User: The target is a TFIIB cyclin-like domain-containing protein from Haloarcula, possibly just one domain of it.

Target sequence: MELELPIPVSLPVDWVARICSDLPFDIAPDIRQRALELAEQATESAEINGRPDGIAAGALYLAGRESDTRLTQAMISETVDLHTKTIRLWFQHIEKHMAE

Starting minibinder: DNLTPAERRHLRPLMRFMLRILRRLIRRLRRSDDPEQKQLLERAETMYRIADRSARRNPSDRVFDELDEMVEEVLDVRN

Backbone model:
């Protein structure tokens, strides 16, 4: 029965969890929760509709930047297999939308 | 520079992850025929040795920042 119930990874919140799990160090729960909030807000914006992995990567980067975690674009890029330029475009879009 | 022992323990695994990334990038640079990429390779290999020693002996924010800058520079290279 378990073969028929894979956990979907099509939502930004699933990707945030996936990326945090795949990193070789722990992400603090409050940083993870902040990333989930940013990803959810971005998903509800018509302007940011798009790839859930990009949204999640951008949201996670911004959440880490708000803290002393030292989570780099290169670390996220390695984990989610997106180029740092792509991650940069996503977090810039999220950041601009949140500032308005 | 003035990190506590706890801060050094936290930084070490981050430095090791960045070193793993840089090592993979160095392997890709070694396959390139582009003279600019070969010059970058020498700098990347030097940074790897410095950062690897720091991670093993005494992690520092300065070396981490230099490592991050080198990784970003290599990632910006195309072809």

Where does the binder sit?

Expert: It covers a patch of target helices and loops, where nonpolar P24, F25, A74 and M75 lie among charged R70, E78 and R88. Binder helices 1 and 3 face this patch. All structures and binding effects here are computed predictions, so experiments might show something different.

User: The first step is R20L/E72G. Binder R20 in helix 1 grazes target P24, and E72 in helix 3 forms a salt bridge with target R88. Does binding go down?

Expert: Yes, predicted binding falls sharply, and the starting design remains the parent sequence. No reliable pose emerges, so contacts cannot explain the fall. Glycine may destabilize helix 3, but neither mutation is tested alone.

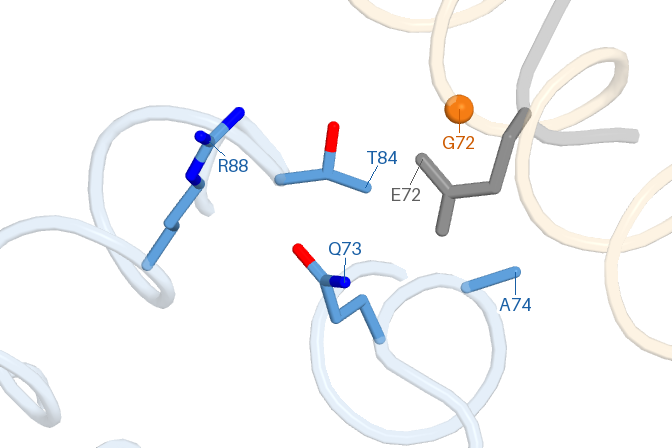
E72G near target Q73, A74, T84 and R88, with the old side chain gray, the new one orange and target residues blue. Only one of the repeated predictions is pictured each time, with dashes for its possible hydrogen bonds; the text follows the consensus of the predictions, so the two can differ.

User: Does R9E/L14Q damage the interface? In helix 1, R9 has no lasting target contact, while L14 rests against target F25, R70 and M75.

Expert: No, predicted binding holds, and the parent sequence stays. Q14 touches the same residues, suggesting that this position tolerates a polar side chain of similar size.

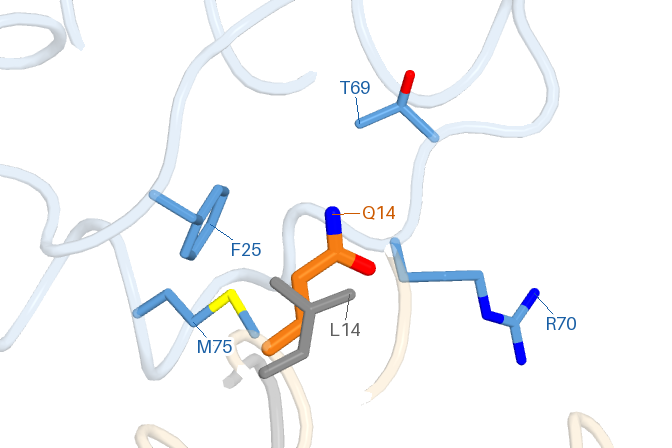
L14Q beside target F25, T69, R70 and M75.

User: What would you expect from L25R/L75D? L25 in helix 1 makes no steady contact, and L75 in helix 3 brushes target A74 and T84.

Expert: Expect stronger binding, probably; this becomes the parent sequence. R25 forms a salt bridge with target E78, D75 packs against and hydrogen-bonds to target T84, and binder D76 gains a salt bridge with target R88. These polar pairings plausibly help, though neither mutation can take sole credit.

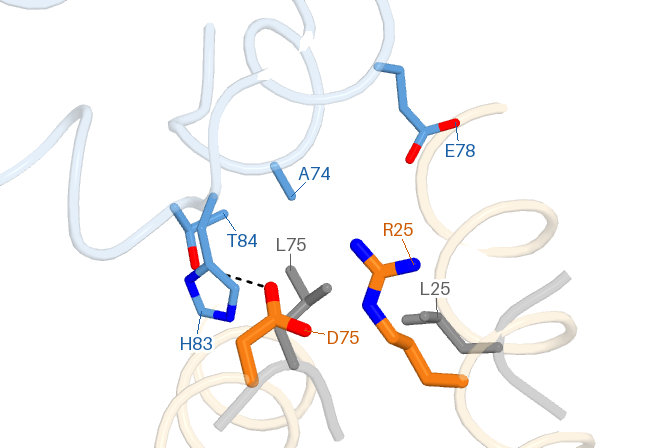
L25R/L75D with target A74, E78, H83 and T84.

User: D61 in helix 3 now only skims target R70. After D61L, does binding go down?

Expert: No, it is predicted to go up, and D61L joins the parent sequence. Leucine packs against target R70. Arginine has a hydrocarbon stem below its charged tip, and covering that may be worth more than a loosely placed opposite charge.

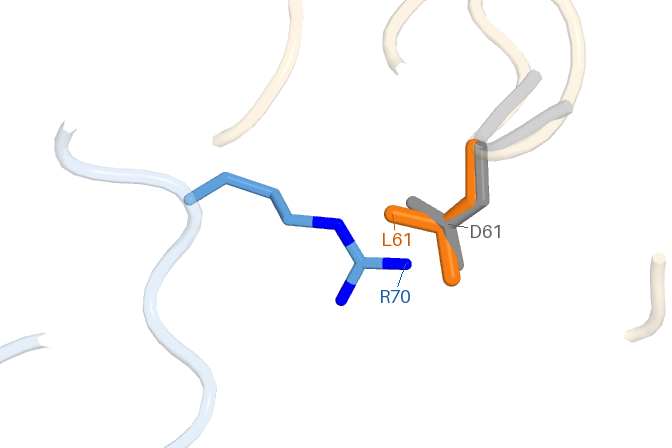
D61L beside target R70.

User: Binder L14 now lies against target F25 and M75. Does L14W harm the interface?

Expert: Yes, modelled binding suffers badly, so the mutation is dropped. Tryptophan keeps both contacts and adds target T69, R70 and L71. Its large, rigid ring may crowd the site: touching more residues need not mean fitting better.

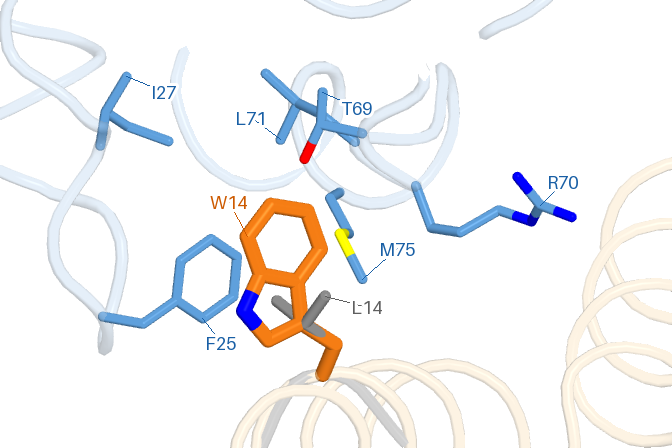
L14W among target F25, I27, T69, R70, L71 and M75.

User: What should I expect from L14K/M70V? It replaces that same leucine, along with M70 in helix 3, which has no stable target contact.

Expert: Expect stronger binding, and both mutations carry forward. K14 still packs against target F25 and M75 and adds hydrogen bonds to target T69, including its backbone. Binder F17 loses contact with target F25, and D75 loses its hydrogen bond to target T84. Lysine's slender stem and polar tip probably suit this spot, although V70, still off the interface, could contribute indirectly.

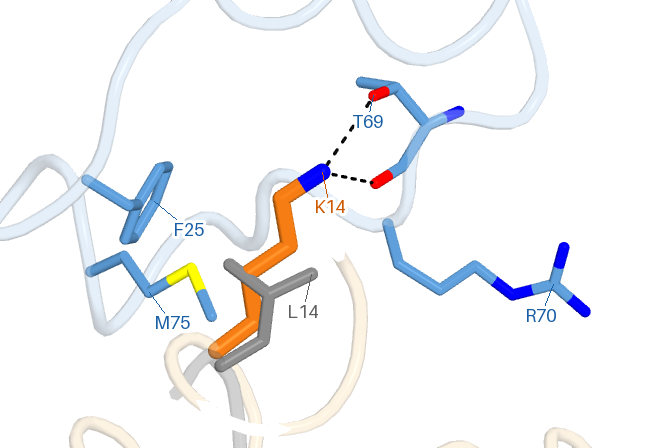
L14K with target F25, T69, R70 and M75.

User: F17 in helix 1 touches target P24, M75 and E78, and binder L61 touches target R70. Does binding drop after F17M/L61Y?

Expert: No, it stays level in the predictions, so the parent sequence stands. M17 keeps those neighbours and also reaches target L23, while Y61 still covers target R70. Both positions seem to accept another sizeable, largely nonpolar side chain.

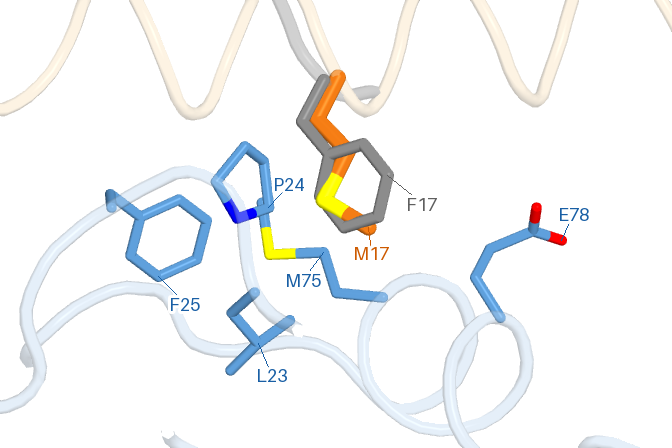
F17M near target L23, P24, F25, M75 and E78.

User: Does K14L/D75V damage the interface? Binder K14 bonds to target T69 and packs against F25 and M75, while binder D75 only grazes target A74, H83, T84 and K85.

Expert: Yes, predicted binding suffers, and the pair is discarded. L14 packs against target F25, R70 and M75, and V75 meets target A74. Losing lysine's hydrogen bonds is a plausible cause, even though binder H10 now bonds to the target T69 backbone. Binder F17 and M18 also lose some contacts, so the blame is uncertain.

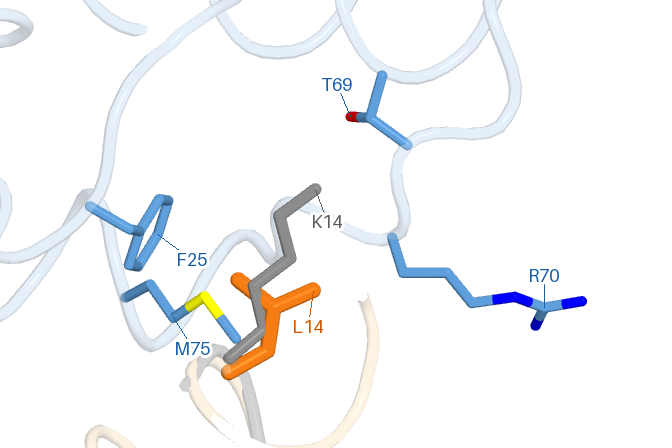
K14L beside target F25, T69, R70 and M75.

User: What would I21L/N79Y do? I21 in helix 1 sits against target A74, M75 and E78, and the binder's terminal N79 brushes target H83.

Expert: Expect roughly unchanged binding, with neither mutation kept. L21 retains target A74 and E78, and Y79 makes no lasting contact. Binder R25 loses its salt bridge while D75 regains its hydrogen bond to target T84, so small shifts may cancel.

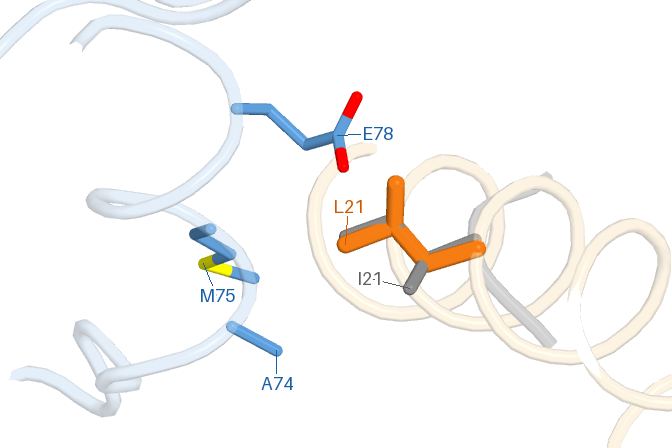
I21L with target A74, M75 and E78.

User: I21M/D76S changes that isoleucine and D76 in helix 3, which has a backbone hydrogen bond with target K85 and a salt bridge with target R88. Does binding go down?

Expert: Yes, computed binding goes down, and the parent sequence stays. M21 keeps isoleucine's partners, but S76 loses hold of the target. Binder E72 also loses its bridge to target R88, and M18 its contact with target T72. Leaving R88 without either acidic partner may explain the decline, though methionine could share the blame.

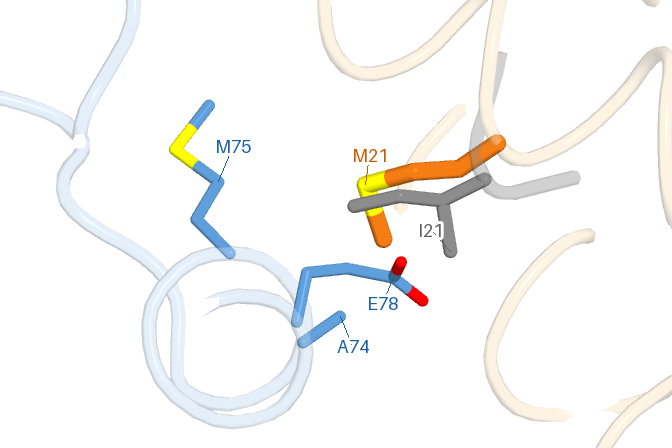
I21M with target A74, M75 and E78.

User: Binder L61 leans on target R70, and D75 lightly touches the target around A74 and T84. Does L61Y/D75L hurt the interface?

Expert: No, binding is predicted to hold, and the pair is not adopted. Y61 keeps its contact, while L75 packs against target A74 and makes a backbone hydrogen bond with target H83. Aspartate at binder position 75 therefore looks dispensable.

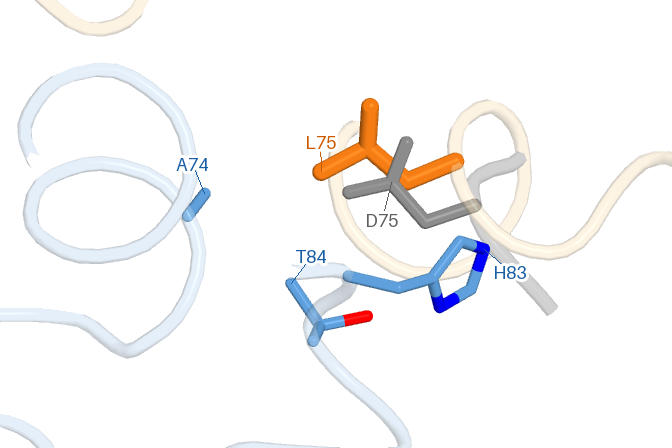
D75L near target A74, H83 and T84.

User: What would you expect from L61I alone, at that same contact with target R70?

Expert: Expect about the same binding, so leucine stays. Isoleucine also packs against target R70, suggesting that the exact branching matters little.

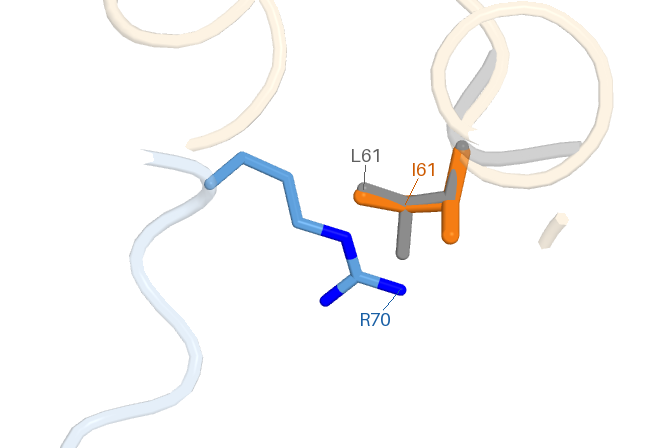
L61I beside target R70.

User: L11 in helix 1 skims target R70, and binder D75 has its light contacts around target T84. After L11R/D75N, does binding fall?

Expert: Yes, it is predicted to fall, and neither mutation is kept. R11 forms a salt bridge with target D68, and N75 grazes target A74 and T84. However, binder E7 now lies near the like-charged target D68, K14 loses a hydrogen bond to target T69, and L61 leaves target R70. That disruption may outweigh the gains.

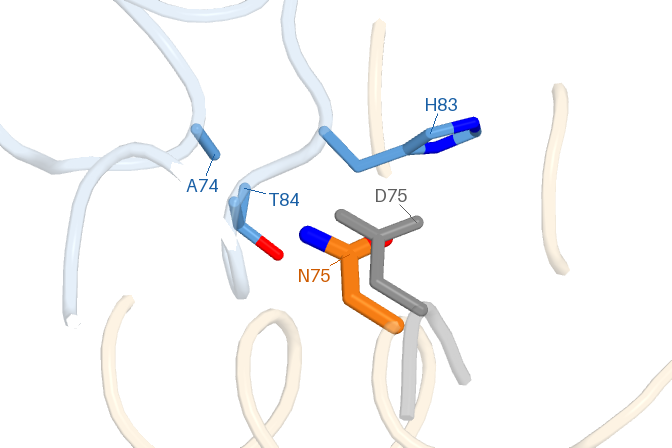
D75N near target A74, H83 and T84.

User: Does K14R/M18L damage the interface? In helix 1, K14 engages target F25, T69 and M75, and M18 covers target T72, A74 and M75.

Expert: No, modelled binding holds, leaving the parent sequence unchanged. R14 packs against target F25, R70 and M75 and bonds to the backbones of target D26 and T69. L18 retains only target M75. Arginine seems able to fill lysine's role, perhaps offsetting leucine's shorter reach.

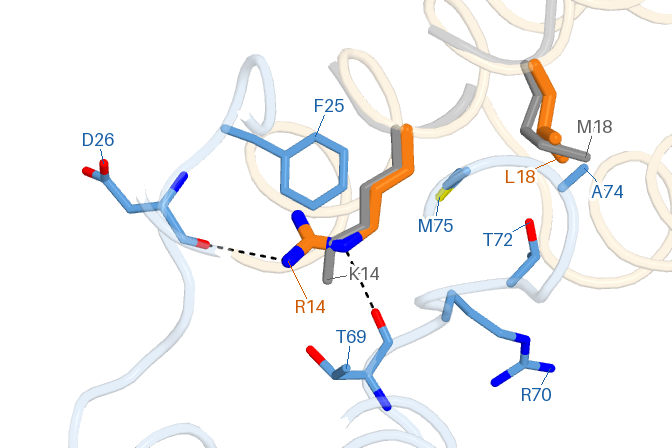
K14R/M18L among target F25, D26, T69, R70, T72, A74 and M75.

User: What should I expect from D34E/N58R? Both residues sit in binder loops without steady target contacts.

Expert: Expect essentially unchanged binding; neither carries forward. The new side chains do not engage the target either, which probably explains the result.

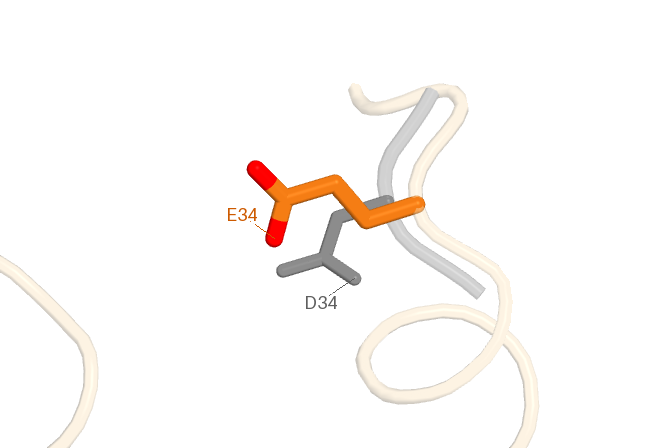
D34E, with no target residue close enough to draw.

User: Binder R25 forms a salt bridge with target E78. Does binding go down after R25D?

Expert: No, predicted binding stays level, and the parent sequence keeps arginine. D25 has no lasting target contact, so the bridge appears optional, perhaps because binder R24 also pairs with target E78.

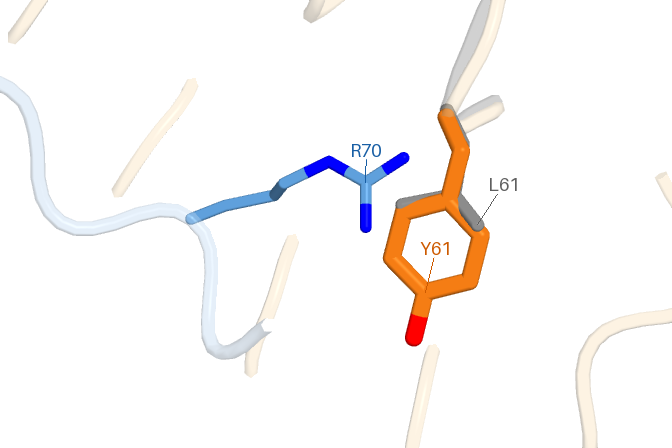
L61Y beside target R70.

User: That mutation belongs after the step L61Y/D68K. In helix 3, L61 rests on target R70 and D68 on target T72. Does that pair damage the interface?

Expert: No, predicted binding holds, and neither mutation is kept. Y61 and K68 preserve those contacts, although binder E72 loses its bridge to target R88. Charge at binder position 68 seems to matter little. R25D thus follows from the same parent sequence, with the level prediction just described.

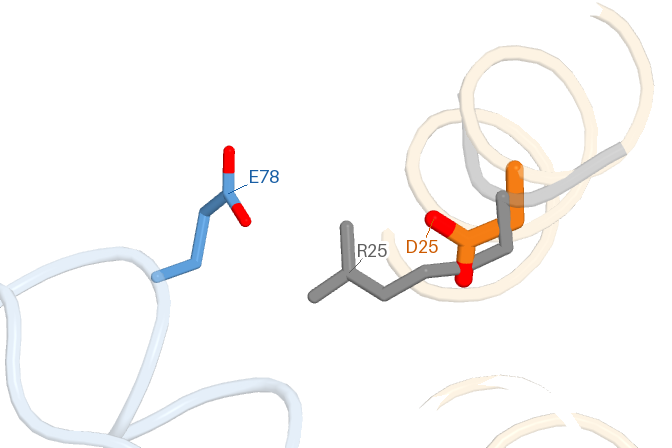
R25D beside target E78.

User: Binder E72 pairs with target R88. What would you expect from E72K?

Expert: Expect roughly unchanged binding, so glutamate stays. K72 only brushes target Q73 and R88, but binder D76 keeps its bridge to R88 and may suffice. Losing the E72 bridge alone therefore seems unlikely to explain R20L/E72G, although that parent sequence lacks the D76 bridge.

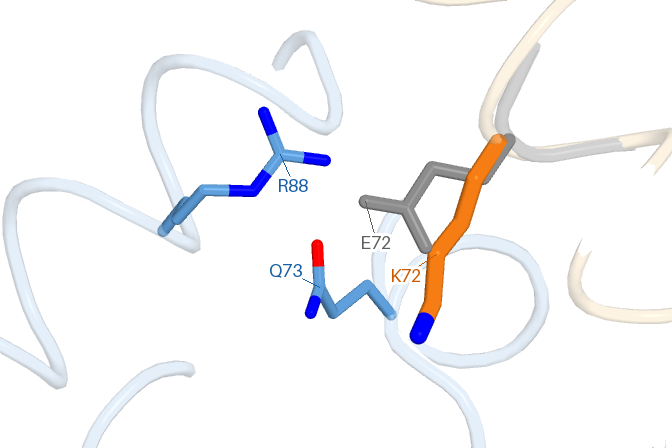
E72K near target Q73 and R88.

User: Which design is best overall, and what does this target want?

Expert: The best carries L14K/L25R/D61L/M70V/L75D and is predicted to bind far better than the start.

Final sequence: DNLTPAERRHLRPKMRFMLRILRRRIRRLRRSDDPEQKQLLERAETMYRIADRSARRNPSLRVFDELDEVVEEVDDVRN

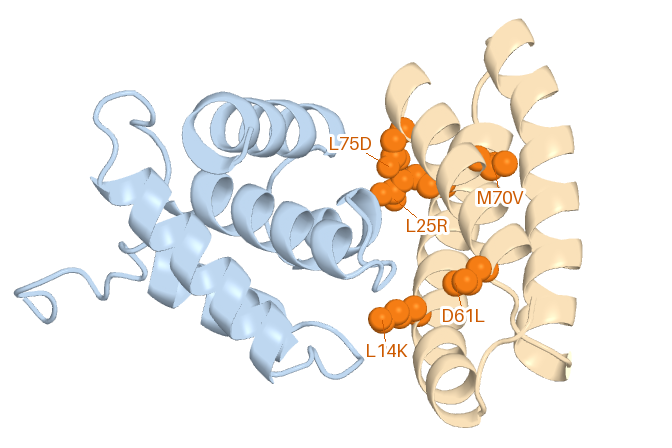
The final complex, with the target pale blue, the binder pale orange and side chains that differ from the start as orange spheres.

The predictions favor a nonpolar face of binder F17, M18, I21 and F64 around target M75. At binder position 14, they favor a long, flexible side chain that can hydrogen-bond to target T69, and at position 61, leucine, isoleucine or tyrosine against target R70. Around this core, binder R24 pairs with target E78, D65 with target R70, and E72 and D76 with target R88, though the R25 and E72 bridges each appear expendable.

The clearest thing to avoid is tryptophan at binder position 14. Paired mutations also caution against glycine within helix 3, arginine at binder position 11, and leaving target R88 without an acidic partner.